Client: My target is a CheY-like two-component response regulator from Rhodospirillales, possibly just one domain of it.

Target sequence: MDKQTIDYSRYRILVVEDQPFVRRTIVQILGQIGFRDIAEADNGESAMFECIRVNPDLIVCDIDMKPVTGLQFLAHLRASTEAANPRAPVVFLTNHTESEIVKQAMALGVNGFVVKPPSFAALKERMDRLLGGR

My 80-residue starting minibinder: SPEEIKKERSSAVLKFLKIIRKRYAKNGKAFDKFARYLEILFEIAKSGDEEKFEKQVKKLEKALSKDSPKLGELAEKFLQ

The predicted pose of the binder on its target:
Amino acid sequence: MDKQTIDYSRYRILVVEDQPFVRRTIVQILGQIGFRDIAEADNGESAMFECIRVNPDLIVCDIDMKPVTGLQFLAHLRASTEAANPRAPVVFLTNHTESEIVKQAMALGVNGFVVKPPSFAALKERMDRLLGGR
Amino acid sequence: SPEEIKKERSSAVLKFLKIIRKRYAKNGKAFDKFARYLEILFEIAKSGDEEKFEKQVKKLEKALSKDSPKLGELAEKFLQ
């Protein structure tokens, strides 16, 4: 099989990040990768609204949000009866590699991590891994 | 309690958004319009301003009723 060219423009991605500058940077990197349908949320509650409204194919979420953390958001999504795809792939952005946070995220069904600050290469590699098997 | 009311109203908005998504699955413009009303309601629910919430529900009900009187009635019952 040839090395496929992923058409990122077919996918809806939701970026969840409470700091506007950081969120804008992530959106810019995703646009450089080739994503065109990028929704944004600035907290875990608004992210749940967007999951229902937009029905994203992938979610990139900062784990360290307040007052609703990324872990709390993931727990709500996985338990949701309102979201069309409560099992949508979630990638956490994190400064943390602590085993307890990783264990909680894995138990909730996270699909990957990217260490902050995210680079083009790190985000692209993670997105390709998640989309390449779809 | 006030926190329980905020949660109940927020949850009701999300449930109604699911209803609207299904109802207007093939009419994206109508969906976007009513989803915007629900986004405003969601933010008001989080603030806890009950009077503002009730006022905004009436706006949604009136807008929905122009398209579907039954859906407008459902909005009033479901979100109050």
């Amino acid at each position: 099989m040839d090395k496929q060219t992923i058409d990122y423009s077919r996918y809806r991605i939701l970026v969840v990040e409470d700091q506007p500058f950081v969120r804008r940077t992530i959106v810019q990197i995703l646009g450089q990768i080739g994503f065109r349908d990028i929704a944004e949320a600035d907290n875990g509650e608004s992210a749940m609204f967007e999951c229902i409204r937009v029905n994203p194919d992938l979610i990139v979420c900062d784990i360290d949000m307040k007052p609703v953390t990324g872990l709390q958001f993931l727990a709500h999504l996985r338990a949701s009866t309102e979201a069309a795809n409560p099992r949508a792939p979630v990638v956490f952005l994190t400064n943390h590699t602590e085993s307890e946070i990783v264990k909680q995220a894995m138990a909730l069904g996270v699909n990957g991590f990217v260490v902050k600050p995210p680079s083009f290469a790190a985000l692209k590699e993670r997105m390709d891994r998640l989309l390449g098997g779809r | 309690s006030p926190e329980e009311i905020k949660k109940e109203r927020s949850s009701a908005v999300l449930k109604f958004l699911k209803i609207i998504r299904k109802r207007y699955a093939k009419n994206g413009k109508a969906f976007d319009k009513f989803a915007r009303y629900l986004e405003i309601l969601f933010e008001i629910a989080k603030s806890g301003d009950e009077e503002k919430f009730e006022k905004q529900v009436k706006k949604l009900e009136k807008a929905l009723s122009k398209d579907s009187p039954k859906l407008g009635e459902l909005a009033e019952k479901f979100l109050q």

Where does it sit?

Consultant: Its first two helices cover a target helix where nonpolar F49 and I52 lie among E45, S46 and R53, and they reach the target's loop residue E82. All structures and binding changes here are predictions, not measurements.

Client: Binder R36, on helix 2, has no stable target contact. How would binding shift with R36K?

Consultant: It would probably not shift. Lysine finds no partner either, although binder R21 gains a hydrogen bond to the target's R53 backbone. The starting design stays.

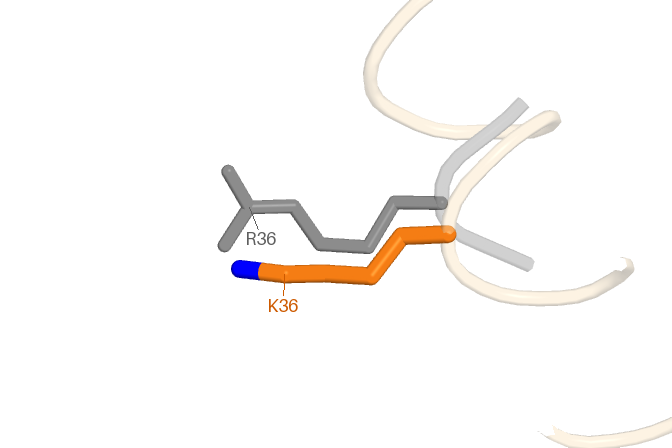
R36K, with no target residue near enough to draw; close-ups show old side chains gray, new ones orange and target residues blue. In every panel, a dashed line is a polar contact in that particular model; the discussion ignores those that don't recur across predictions.

Client: Binder E39, on helix 2, rests on target F49 near the negative E50. Can E39K out-bind the start?

Consultant: Yes, it is predicted to. Lysine keeps the F49 contact and forms a salt bridge with E50, probably turning repulsion into attraction. This becomes the best design so far.

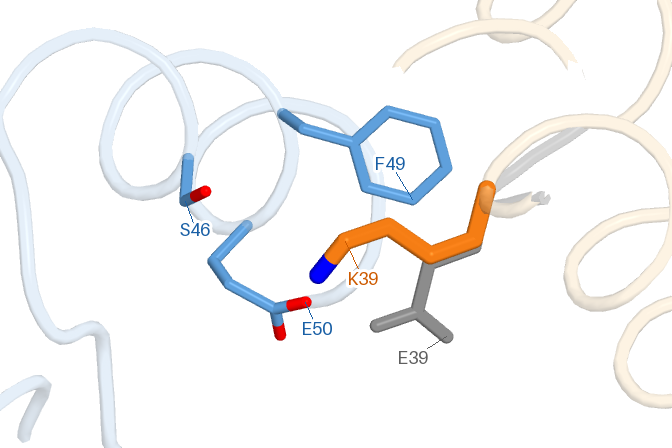
E39K with target S46, F49 and E50.

Client: Does K39L, replacing that bridging lysine, retain less affinity?

Consultant: Yes, far less is predicted. Leucine still meets target F49 but cannot pair with E50, suggesting that charge matters here. K39 stays.

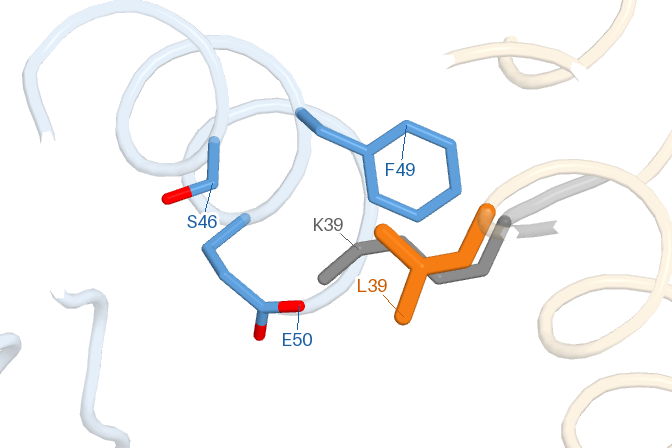
K39L with target S46, F49 and E50.

Client: Binder R21, on helix 1, hydrogen-bonds to the target's I52 backbone. With R21K, does the binder hold on any differently?

Consultant: Not really, by prediction. Lysine bonds to the target's R53 backbone instead, while approaching its like-charged R12. One hydrogen-bond donor apparently substitutes for another, and the change isn't adopted.

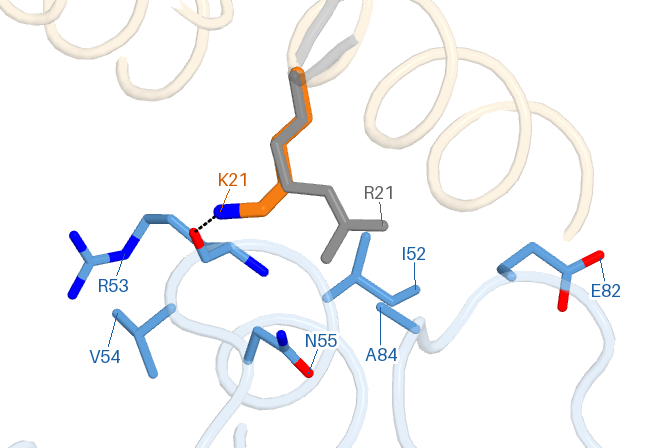
R21K with target I52, R53, V54 and E82.

Client: I'm thinking about K15F, where the helix 1 lysine lies against target E82. Worth it?

Consultant: Probably not; binding is predicted to fall. Phenylalanine only grazes E82, and a flexible, positive side chain likely suits that acidic loop residue better. K15 stays.

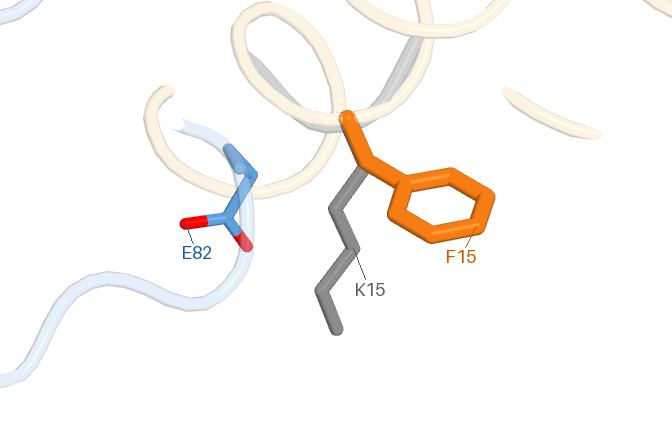
K15F with target E82.

Client: Binder K18, on helix 1, touches target E82 and bonds to the T81 backbone. Binder R21 bonds to the target's I52 backbone, and L79, on helix 4, has no lasting contact. Should we expect improvement from K18A+R21K+L79F?

Consultant: Yes, improvement is expected. Alanine still touches E82 without the hydrogen bond, lysine lies against target R53 and bonds to its backbone, and phenylalanine makes no lasting contact. These contacts don't explain the gain or single out one change. All three join E39K in the best design so far.

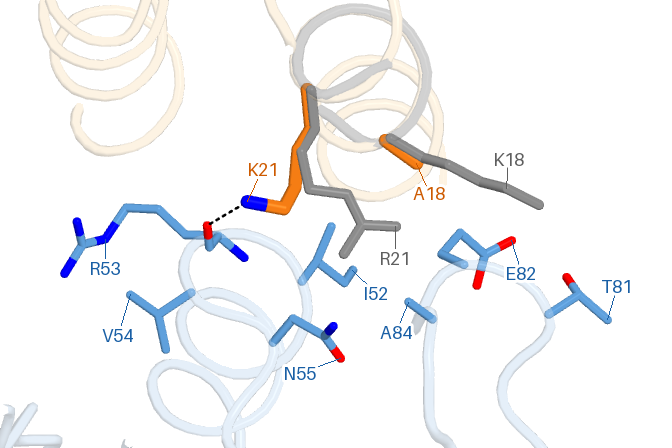
R21K+K18A with target I52, R53, T81 and E82.

Client: Binder K21 now holds target R53. On helix 2, F42 covers target E45 and F49, and K46 salt-bridges to E45. How would binding shift with K21I+F42H+K46R?

Consultant: It would likely weaken greatly, and no reliable bound arrangement emerges. Isoleucine's side chain cannot hydrogen-bond, which may contribute, but the three effects can't be separated. None is kept.

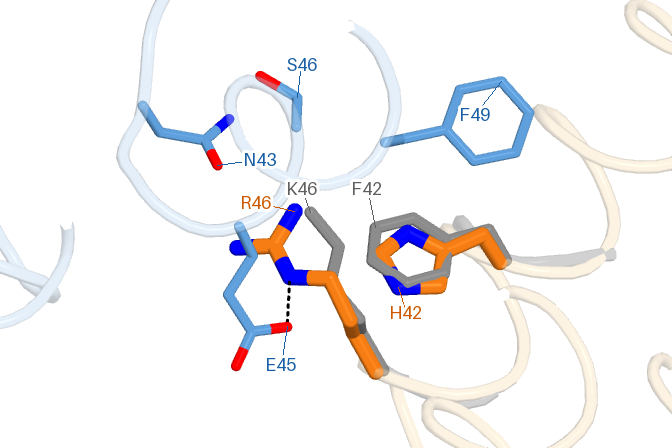
F42H+K46R with target N43, E45, S46 and F49.

Client: Binder S10, on helix 1, has no consistent contact. Can S10M out-bind the best design so far?

Consultant: No, a tie is predicted. Methionine reaches target E45, but a nonpolar touch on a charged residue probably adds little. S10 stays.

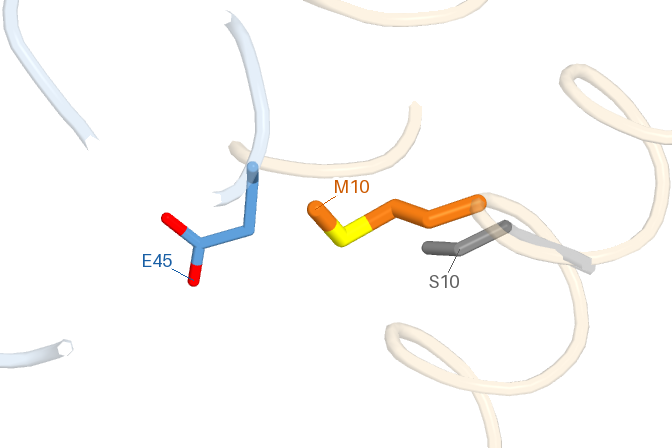
S10M with target E45.

Client: Binder F34, on helix 2, lacks stable contact like S10, while F42 meets target E45 and F49. Does S10M+F34H+F42H retain less affinity?

Consultant: Yes, much less is expected, and the binder can't be placed with confidence. Since S10M alone is neutral, suspicion falls on the polar histidines, which might disturb the binder's fold or its interface.

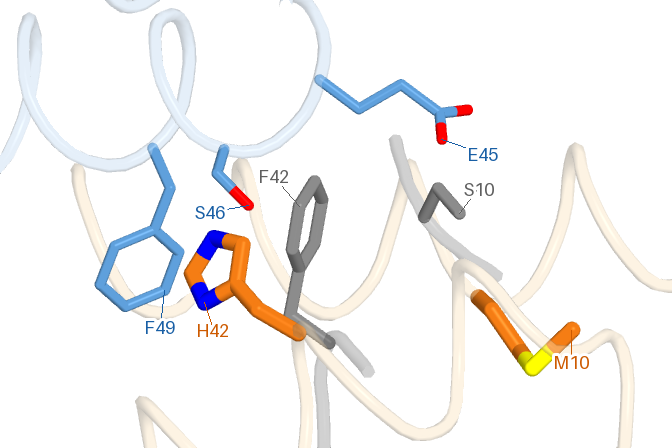
F42H+S10M, laid onto the earlier design's pose, with target E45, S46 and F49.

Client: If K21M replaces the lysine bonded to the target's R53 backbone, does the binder hold on differently?

Consultant: Yes, its predicted hold is far weaker. Methionine only brushes target I52, the binder shifts, and its A18 leaves target E82. Methionine resembles lysine in shape but lacks the charged amine, so that group probably anchors this end.

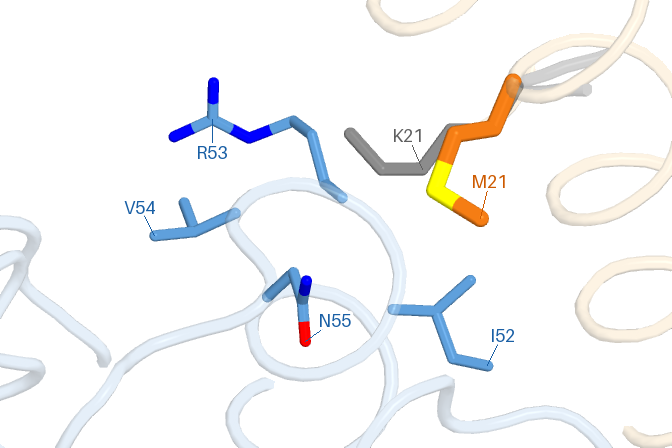
K21M with target I52, R53, V54 and N55.

Client: On helix 2, E43 hydrogen-bonds to target S46, F42 covers target E45 and F49, and K46 pairs with E45. Is F42H+E43D+K46F worth it?

Consultant: Not for binding; no change is expected. Histidine keeps both contacts, aspartate hardly reaches S46, and phenylalanine meets target E45 and P67. Binder S10 gains a hydrogen bond to E45, and binder V13 touches F49. Gains may offset losses, so nothing is adopted.

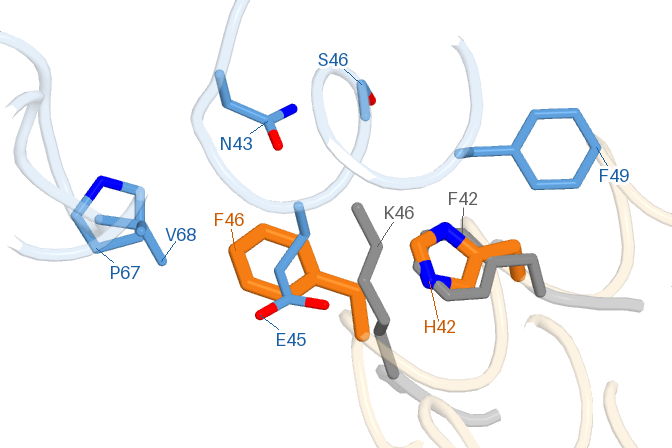
K46F+F42H with target E45, S46, F49 and P67.

Client: If K46F alone replaced the lysine paired with target E45, should we expect improvement?

Consultant: No, expect no meaningful change. The ring lies against E45, while the salt bridge and binder E43's bond to target S46 disappear. Those polar links seem dispensable here, though K46 stays.

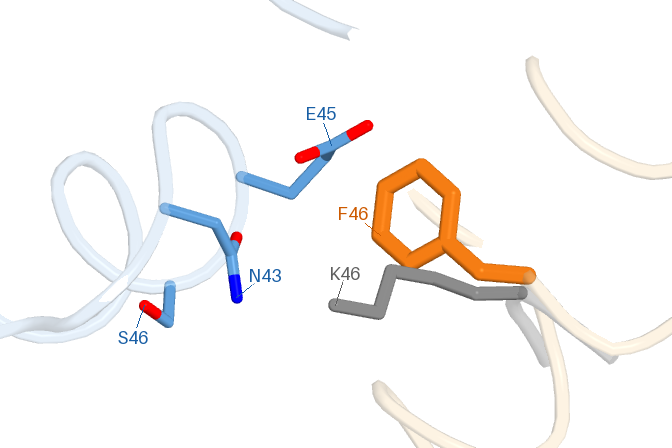
K46F with target N43, E45 and S46.

Client: Binder L14, on helix 1, nestles among target M48, F49 and I52, while K21 and K46 hold target R53 and E45. How would binding shift with L14F+K21L+K46W?

Consultant: It would likely weaken sharply, with no dependable placement. Losing the amine at 21 could be enough, and the larger rings may add crowding.

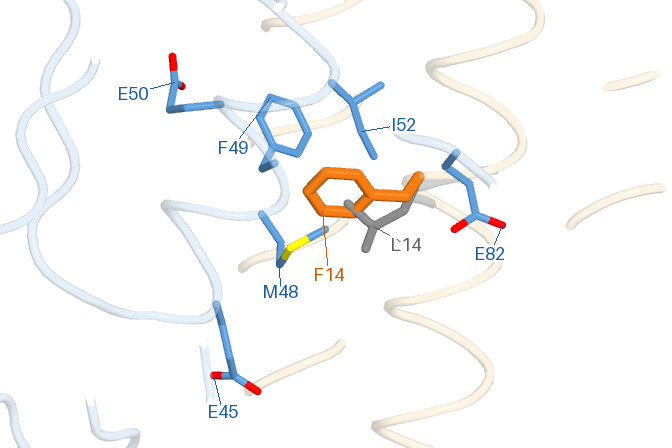
L14F, laid onto the earlier design's pose, with target M48, F49 and I52.

Client: Binder L14 sits in that same patch, L38 on helix 2 touches target F49, and E43 bonds to target S46. Can L14A+L38N+E43D out-bind the best design so far?

Consultant: No, it is predicted to fall far short, and its position is uncertain. Shrinking one leucine and making the other polar probably strips nonpolar cover from F49, though neither change is isolated.

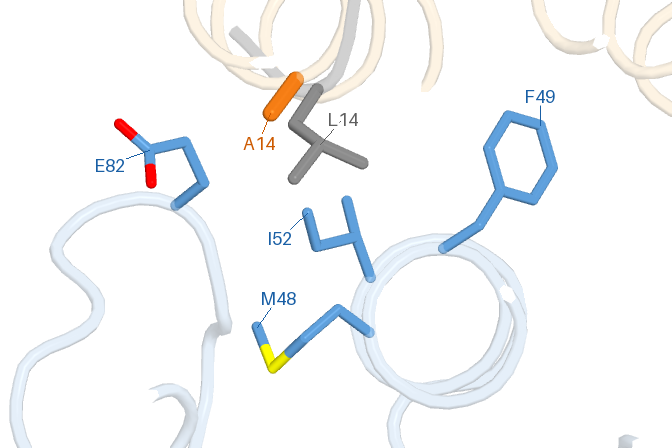
L14A, laid onto the earlier design's pose, with target M48, F49, I52 and E82.

Client: Binder A35, on helix 2, sits against target R53. Does A35K retain less affinity?

Consultant: Yes, far less, by prediction. Lysine touches target F49 and R53, and binder E43 loses its bond to target S46. Placing a positive charge beside R53 likely causes repulsion, and the extra bulk may also hurt.

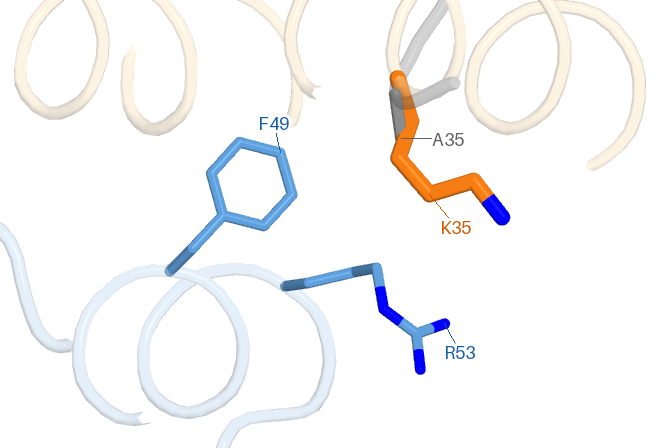
A35K with target F49 and R53.

Client: A35M+F42M+K46S alters that alanine, the ring on target E45 and F49, and the lysine paired with E45. Does the binder hold on differently?

Consultant: Yes, it is predicted to lose much of its hold. Both methionines keep the old contacts, serine hydrogen-bonds to E45, and binder K21 gains a bond to the target's I52 backbone. However, binder L17 leaves target R53, and binder E43 loses its hydrogen bond. Bulk at 35 would fit both this and A35K, but the other changes may contribute.

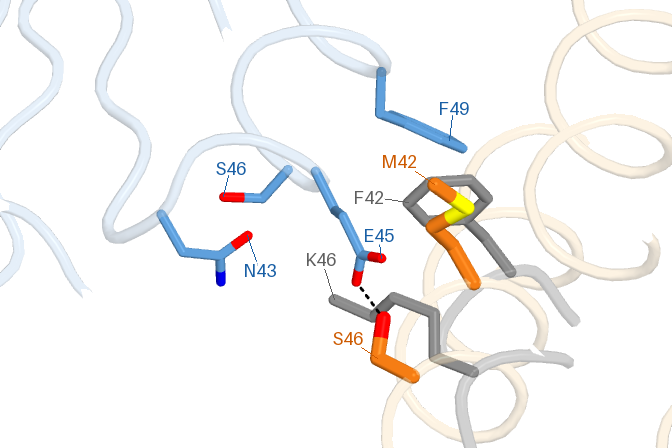
F42M+K46S with target N43, E45, S46 and F49.

Client: Binder K21 holds target R53, while L38 and F42 meet target F49. Should we expect improvement from K21F+L38I+F42L?

Consultant: No, expect a steep decline, with no trustworthy bound structure. The missing amine at 21 is again a plausible cause, perhaps alongside a poorer fit around F49.

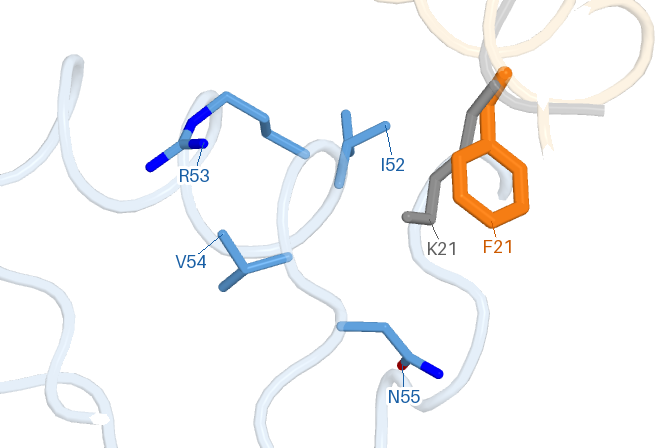
K21F, laid onto the earlier design's pose, with target I52, R53, V54 and N55.

Client: Which design is best overall?

Consultant: K18A+R21K+E39K+L79F, which is predicted to bind better than the start, with a confidently modelled interface.

Its sequence: SPEEIKKERSSAVLKFLAIIKKRYAKNGKAFDKFARYLKILFEIAKSGDEEKFEKQVKKLEKALSKDSPKLGELAEKFFQ

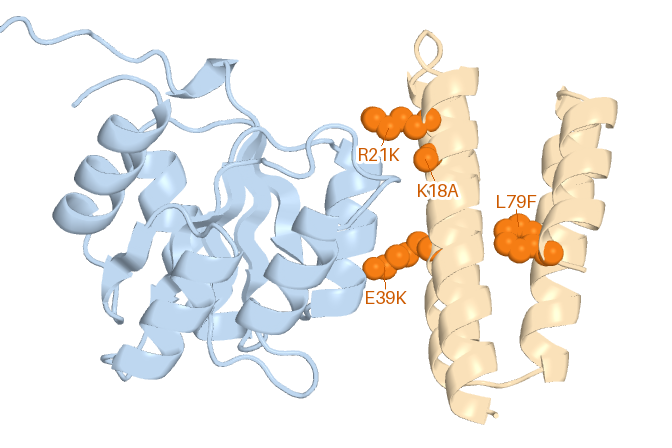
The whole final complex, target pale blue and binder pale orange, with side chains that differ from the start as orange spheres.

Client: So what does this target want from a binder?

Consultant: The predictions favor nonpolar cover over target F49 and I52, supplied by binder L14, L17, L38 and F42. That rests on contacts and combined changes, and histidine at 42 is tolerated in one combination.

Around that patch, they favor lysine at binder 39 near target E50, although its salt bridge is absent from the final model. They also favor lysine or arginine at 21 to bond with the target's backbone, lysine over phenylalanine at 15 beside target E82, and a small residue at 35 against target R53. Binder positions 10, 36 and 46 look more forgiving.

They argue against nonpolar side chains at 21, glutamate or leucine at 39, lysine and perhaps any bulk at 35, and thinning the cover over F49.